# Substitutions in a minibinder against an AbiEi antitoxin domain

The target is the AbiEi antitoxin C-terminal domain-containing protein from Anaerolineae.

Target sequence: METSNFPTLVSQIYQSNLDLFTTKTLRDMMGENVPQATFFSMLGRLVKGKILQRLERDKYMLMGARIHDFRIANFLYEPSYVSLEAALNFHGVLSQFPYETASMTTRKPVTKIINGRTYRYVRIKTTLFWGYETIQRFLIAQPEKALLDLLYLKSKGLARIHIDELDLSKLDKVRFASYSKKFPPIKGTDIL

Starting minibinder: NSDEDIEGRKDLSISYKKLLKLLKENDFEIEKIIDGDGVALFVAENGKYALYVMVLDAENEDEEAEVFIFRFKNEAAAKKFAQEQKKGFE

The two are predicted to dock like this:
Amino acid sequence: METSNFPTLVSQIYQSNLDLFTTKTLRDMMGENVPQATFFSMLGRLVKGKILQRLERDKYMLMGARIHDFRIANFLYEPSYVSLEAALNFHGVLSQFPYETASMTTRKPVTKIINGRTYRYVRIKTTLFWGYETIQRFLIAQPEKALLDLLYLKSKGLARIHIDELDLSKLDKVRFASYSKKFPPIKGTDIL
Amino acid sequence: NSDEDIEGRKDLSISYKKLLKLLKENDFEIEKIIDGDGVALFVAENGKYALYVMVLDAENEDEEAEVFIFRFKNEAAAKKFAQEQKKGFE
Repeated sequence: METSNFPTLVSQIYQSNLDLFTTKTLRDMMGENVPQATFFSMLGRLVKGKILQRLERDKYMLMGARIHDFRIANFLYEPSYVSLEAALNFHGVLSQFPYETASMTTRKPVTKIINGRTYRYVRIKTTLFWGYETIQRFLIAQPEKALLDLLYLKSKGLARIHIDELDLSKLDKVRFASYSKKFPPIKGTDIL
Repeated sequence: NSDEDIEGRKDLSISYKKLLKLLKENDFEIEKIIDGDGVALFVAENGKYALYVMVLDAENEDEEAEVFIFRFKNEAAAKKFAQEQKKGFE
């Protein structure tokens, strides 16, 4: 029995410089020679011992890590990018801070509540799954795409927009027009 | 060598309360090894099956937990394994 492998796993977790782990990542750190029951017992030890916090099935966070909410959003449900009001607030287009982090995904819609925070995932067609970039190690829609995602949802009766709450000076009008052509016709894109 | 004693594995997403009910309905006797801080670990046996069971998110009994079940070839093997793992939780 290799019950003494636990210190090695703990050392590898801290040496990895990772804050977010899947079960597979943790298993790969241990190597193939560790029996499955022993590995899962060690996983239980990591959680009970407060080295890791379980976010949901197969997803763990280093206890005490200070991780940007949008990195967590990306990790919880792949593929996804932060969009809508959360992205608009990040880019300064919307001044009010939203309660939830909303992301677009090509998978079925879901809402997750993790550590008292709401992560909402809204389905968008694969042909519209673009217009995001990596900022501060998370995927987030460019401001023009975040607004178009929101307008698209509004056109389907799935969102409301208060235009007078938006600082449209933060948007590139040429980019917005270019991006809007890649959507099905959307009412209300003439606000720019 | 603990792999030689293991005959099967099953993962479930089920509430801890429902898991315990199902085990008792199937005549399993349960010996708790660890229970606290969101983790439960126990041995369950009923004369036909000997199981080593670990549950994550066990504190909220009404919400689904993640359950890992390992079937051992006999009760003695399961209990020996559980006692070895208990030392790591101490």

Every structure and every effect on binding described here is computed, and none is measured.

## Design 1: S2D and M54Y

The starting sequence is the first baseline. Binder S2, in a loop, only grazes target P35 and T38, while M54, on strand 3, packs against target F40 and G44.

With both substitutions, predicted binding is much weaker, and no reliable pose emerges. Target G44 has no side chain, so the binder can lie close to that helix, and a rigid tyrosine ring may not fit where flexible methionine does. S2D could also contribute.

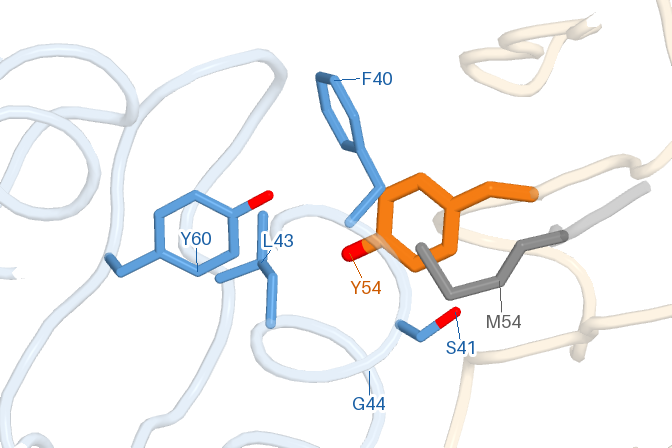
M54Y near target F40, S41, L43, G44 and Y60, with the old side chain in gray, the new one in orange and target residues in blue. These views use one predicted model apiece and draw its polar contacts as dashes; some don't hold up in repeat predictions, and the text doesn't count them.

## Design 2: I34N, D57E and E66A

Binder I34, on strand 1, packs against target K48. Loop residue D57 and strand 4 residue E66 both form salt bridges with target R54. E66 also rests against target R57, close to the like charge of D58.

Predicted affinity is about the same, so the baseline stays. N34 keeps the K48 packing and adds a hydrogen bond, E57 hardly reaches R54, and A66 simply packs against it. The salt bridges to R54 seem dispensable, although gains and losses may be cancelling.

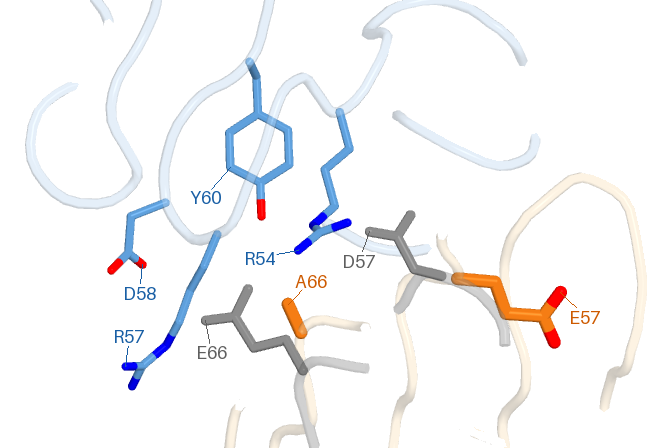
E66A and D57E near target R54, R57, D58 and Y60.

## Design 3: E66D

This substitution shortens the binder acid that pairs with target R54 and lies near R57 and D58.

The design is predicted to bind about as tightly as the baseline and is not kept. D66 forms salt bridges with both arginines. Binder V39 gains contact with target G44, while L56 loses R54. The extra charge pairing brings no evident benefit, perhaps because water competes well for such groups.

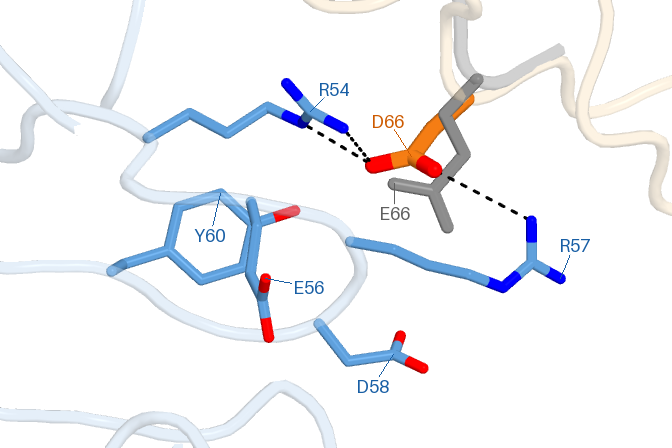
E66D near target R54, E56, R57, D58 and Y60.

## Design 4: L56I

Binder L56, on strand 3, packs against target R54 and Y60. Isoleucine is the same size but branches closer to the backbone.

Predicted binding is essentially unchanged, and leucine stays. I56 reaches target L43 and V47 as well as R54, but leaves Y60. Nearby, binder M54 trades target F40 for S41, so the new hydrophobic packing may be offset by what is lost.

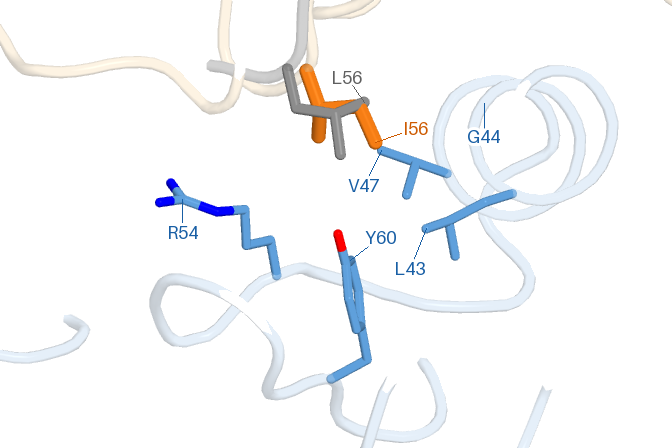
L56I near target L43, G44, V47, R54 and Y60.

## Design 5: M54V and E66D

The binder methionine lying against target F40 and G44 becomes valine, and the glutamate paired with target R54 becomes aspartate.

This pair is expected to enhance affinity, and it becomes the baseline. V54 still packs on F40, binder V39 now contacts G44, and D66 keeps the R54 salt bridge. Since E66D alone makes little difference, the gain probably comes from M54V, alone or in concert with it. Valine is compact and favors strands, which may help the sheet settle against the target helix.

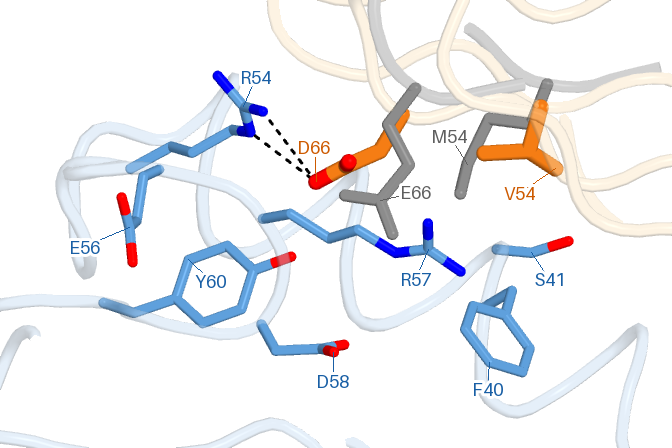
E66D and M54V near target F40, S41, R54, R57, D58 and Y60.

## Design 6: V39E, E64D and F89D

Binder V39, on strand 2, packs against target G44, V47 and K48. F89, at the end of helix 2, covers target G44, R45 and K48. Loop residue E64 only brushes target R54.

The substitutions are predicted to diminish binding severely, leaving no dependable pose, and are dropped. Acids might look suitable beside arginine and lysine, but the nonpolar stems of those side chains also form a packing surface. Burying charges there and over G44 is the likely problem, though the individual effects cannot be separated.

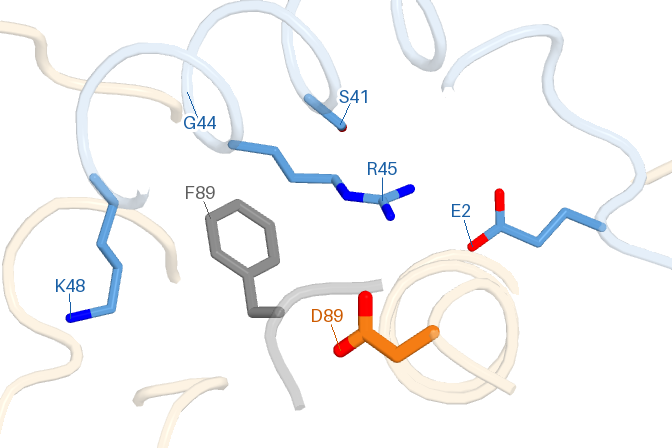
F89D laid onto the earlier design's pose, near target E2, S41, G44, R45 and K48.

## Design 7: V39L, F81M and G88Y

Binder V39 sits against target G44, V47 and K48. On helix 2, F81 packs on target A37, and the backbone of G88 hydrogen-bonds to target R45.

The design is predicted to bind more weakly and is set aside. M81 retains A37, but L39 loses V47, Y88 replaces the hydrogen bond with packing, and binder F89 loses G44. Larger side chains at 39 and 88 may disturb the close fit around the target helix.

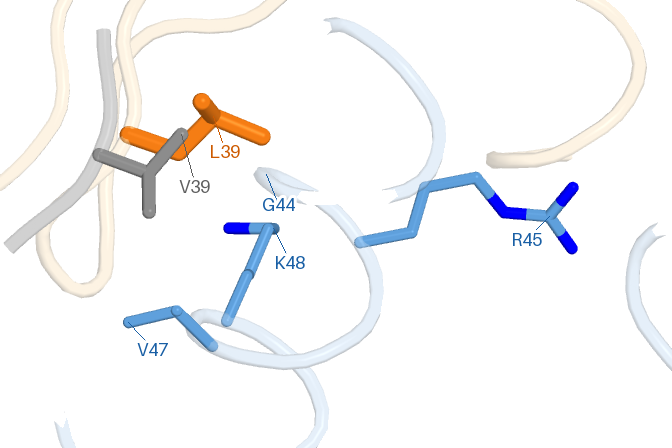
V39L near target G44, R45, V47 and K48.

## Design 8: I34E and F89W

Both binder residues touch target K48, and F89 also packs against target G44 and R45.

Predicted binding is weaker, so the baseline holds. E34 adds a salt bridge to K48, W89 keeps the same partners as phenylalanine, and binder Q85 gains a hydrogen bond to target S41. These contacts do not explain the decline. The cost of desolvating glutamate or accommodating the larger ring could be responsible.

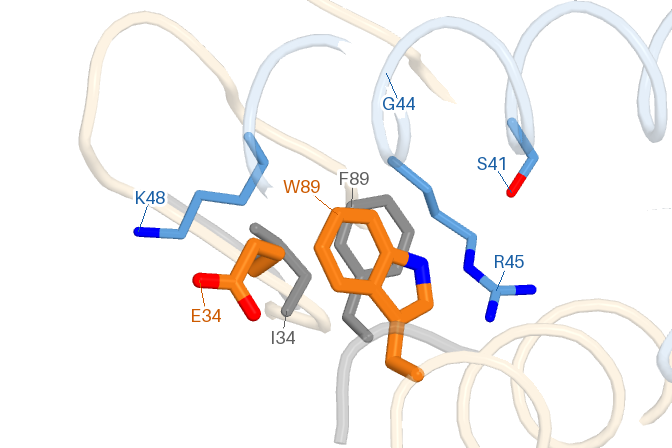
F89W and I34E near target S41, G44, R45 and K48.

## Design 9: R9Q and V54K

Binder loop residue R9 hydrogen-bonds to target Q36 and packs against Q36 and F40. V54 also packs on F40.

The pair is expected to reduce affinity sharply and is discarded, with no trustworthy pose to inspect. Lysine puts a long, charged side chain at a snug hydrophobic site, on a target face already rich in positive charge. That makes V54K the likelier cause, though it is not tested alone.

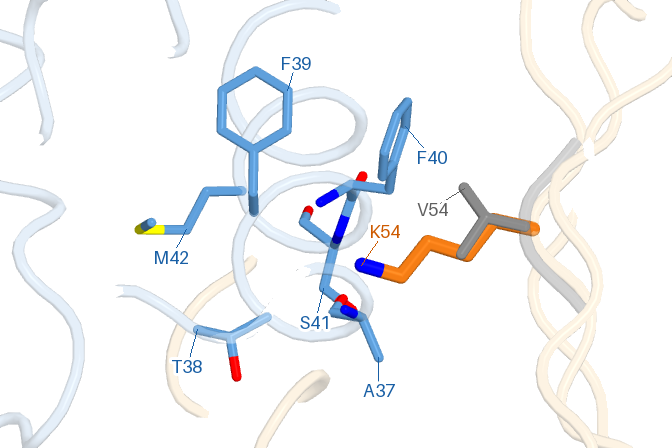
V54K laid onto the earlier design's pose, near target A37, T38, F39, F40, S41 and M42.

## Design 10: L56P and D66N

In the current baseline, binder L56 packs against target L43 and Y60. D66 pairs with target R54 and rests on R57.

Predicted binding is far weaker, no convincing pose is found, and neither change is kept. Proline lacks the backbone NH used in strand pairing and may distort the sheet. D66N removes a charge, but design 2 tolerates an uncharged residue there, so proline is the stronger suspect.

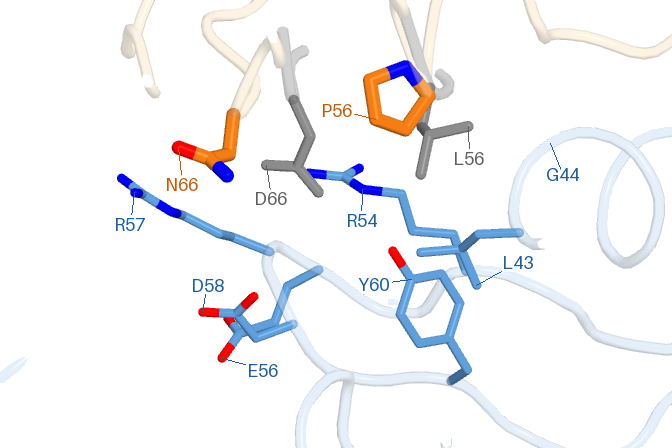
L56P and D66N laid onto the earlier design's pose, near target L43, G44, R54, R57, D58 and Y60.

## Design 11: R9V, E64W and G88F

Binder R9 contacts target Q36 and F40, E64 skims target R54, and G88 bonds through its backbone to target R45.

The design is predicted to bind much more weakly and is not retained. V9 scarcely meets Q36, and W64 gains no real hold on R54. F88 keeps the backbone bond and adds packing on target T38, M42 and R45. As in design 7, an aromatic ring at 88 accompanies a decline. Glycine may suit this helix end because it adopts backbone angles that other residues resist, but the other substitutions could matter too.

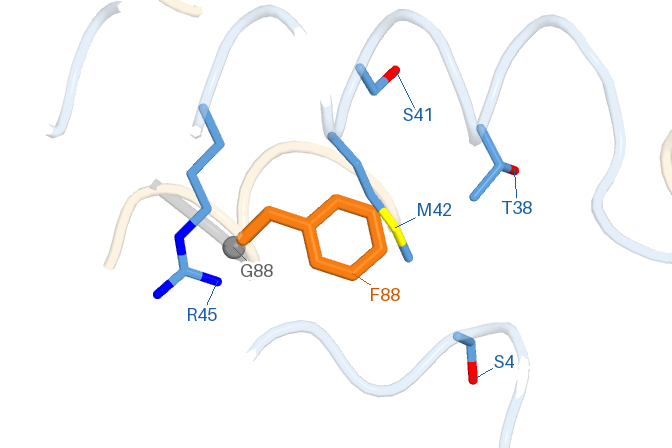
G88F near target S4, T38, S41, M42 and R45.

## Design 12: L56I

This substitution returns, now with V54 and D66 in the binder. Here the leucine packs against target L43 and Y60.

The change is predicted to boost binding and is carried forward. I56 contacts target L43, G44, V47 and R54, and binder D66 adds packing on R54. The same substitution is neutral in design 4, so context matters. Plausibly, the smaller neighbor at 54 lets isoleucine settle onto the hydrophobic patch.

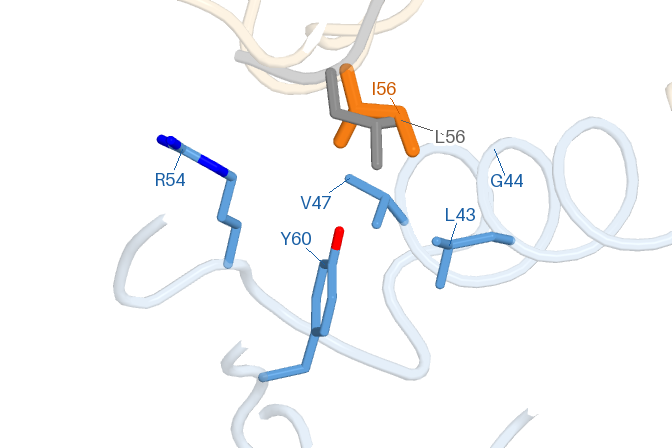
L56I near target L43, G44, V47, R54 and Y60.

## Design 13: D57Y, E63A and E84H

Binder D57 packs against target R54 and forms a salt bridge with it. Loop residue E63 has no consistent target contact, and E84, on helix 2, only grazes target E2.

Predicted affinity hardly moves, and the baseline stands. Y57 makes only glancing contact with R54, while A63 and H84 find no steady partner. The backbone of binder E64 now hydrogen-bonds to R54, possibly making up for the lost salt bridge.

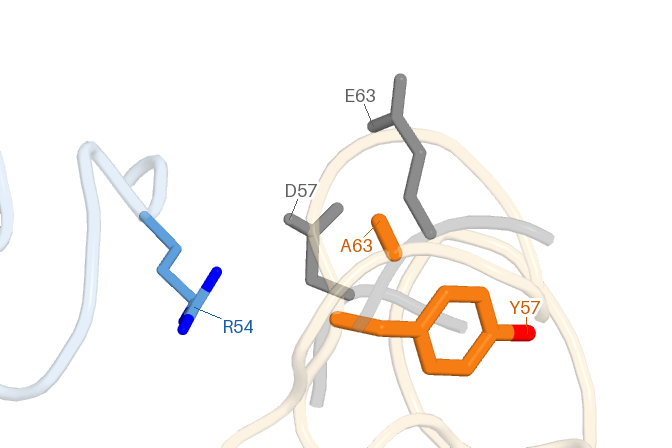
D57Y and E63A, with target R54.

## Design 14: L41I and D57Y

Binder L41, on strand 2, has no lasting contact with the target. D57 is again paired with target R54.

The design is level with the baseline in predicted binding and is not adopted. I41 stays out of the interface, Y57 barely reaches R54, and the backbone bond from binder E64 to R54 reappears. This supports the idea that position 57 need not be acidic.

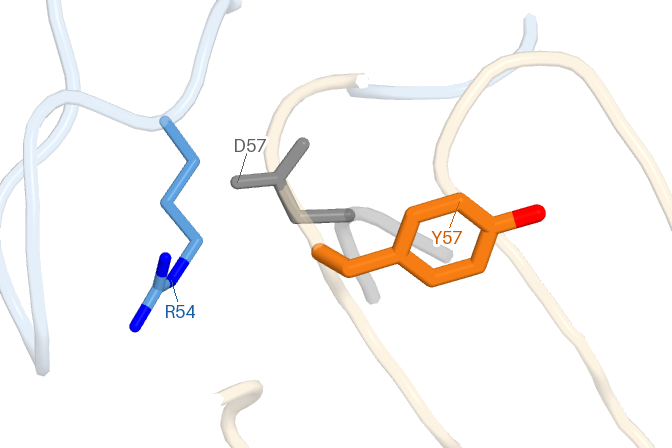
D57Y, with target R54.

## Design 15: D3W, S13Y and Q85L

In the binder's loops, D3 packs on target P35 and S13 hydrogen-bonds to target R57. Q85, on helix 2, packs against target S41.

These substitutions are expected to reduce affinity and are left behind. W3 finds no stable contact, Y13 only brushes R54 and R57, and L85 stays on S41. Binder R9 loses its packing on target Q36 and F40, and F89 loses G44. The added hydrophobic bulk seems to unsettle existing contacts without supplying useful new ones.

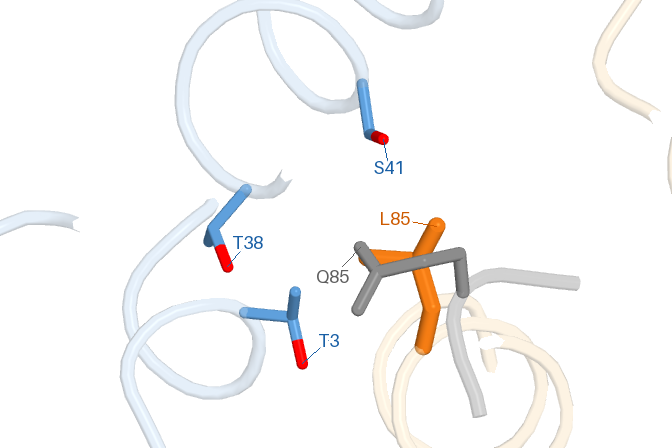
Q85L near target T3, T38 and S41.

## Design 16: R9G, I34V and D57Y

Binder R9 hydrogen-bonds to target Q36 and packs on Q36 and F40. I34 rests against target K48, and D57 pairs with target R54.

Predicted binding is stronger, and this becomes the baseline. G9 has no steady target contact, V34 keeps K48, and Y57 just skims R54. The backbone of binder L12 replaces S13 as a hydrogen-bond partner for target R57. Binder I56 trades G44 for Y60, and the E64 backbone bonds to R54.

D57Y appears in two neutral designs, which points toward R9G, I34V or the combination. Glycine may let the loop rearrange toward R57, and removing arginine may ease repulsion from this basic surface. The result also suggests that losing the R9 contacts is not enough to explain designs 9 and 11.

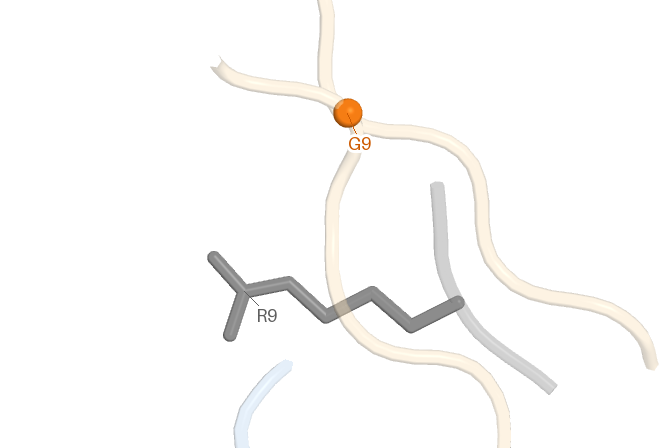
R9G, with the old binder laid onto the new pose and no target residue close enough to be drawn.

## Design 17: V39L and F89H

Binder V39 packs against target G44, V47 and K48, alongside F89 on target G44, R45 and K48.

The design is predicted to bind far more weakly, so the baseline remains. L39 again loses V47. H89 hydrogen-bonds to the backbone of target S41 and keeps R45, but gives up G44 and K48. Farther away, binder I56 loses its packing on R54 and F68 loses L43. A new hydrogen bond apparently cannot replace well-fitted nonpolar packing, though either substitution could be responsible.

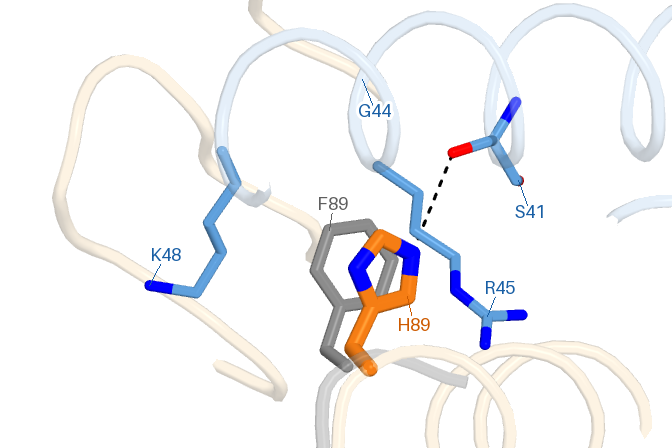
F89H near target S41, G44, R45 and K48.

## The resulting binder

Design 16 is the best overall. It carries R9G, I34V, M54V, L56I, D57Y and E66D, has a confidently modelled interface, and is predicted to bind much more tightly than the starting sequence.

Final sequence: NSDEDIEGGKDLSISYKKLLKLLKENDFEIEKIVDGDGVALFVAENGKYALYVVVIYAENEDEEADVFIFRFKNEAAAKKFAQEQKKGFE

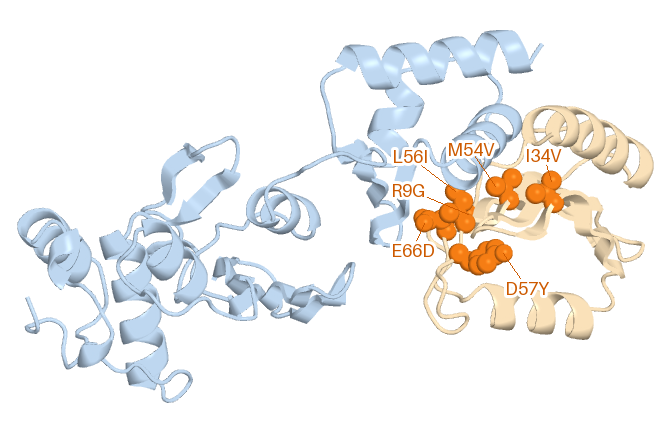
The whole final complex, with the target in pale blue, the binder in pale orange and side chains that differ from the start as orange spheres.

## What this target wants from a binder

The predictions favor a close, nonpolar fit along the target helix from Q36 to K48. Compact, beta-branched binder residues suit its center: V54 on target F40, V39 on G44, V47 and K48, and I56 on L43, V47, R54 and Y60. Binder F68, F70 and F81 supply aromatic packing toward the start of that helix, and Y52 hydrogen-bonds to S41, though these positions are largely untested. At the other end, the favored arrangement is V34 against K48, F89 over G44, R45 and K48, and G88 offering its backbone to R45.

Polar contacts line the edge. Binder D37 pairs with target K48, D66 with R54 and E64 with R57, while the backbones of K10 and L12 also bond to R57. Position 57 of the binder tolerates losing its charge, and the best design has glycine at 9. Adding a salt bridge does not reliably improve predicted affinity.

The predictions disfavor designs with charges at binder positions 39, 54 or 89, leucine at 39, aromatic rings at 54 or 88, proline at 56, or tryptophan or histidine in place of F89. These warnings come from combined substitutions, so each is an inference. A substitution that looks neutral is worth retesting once its neighbors change.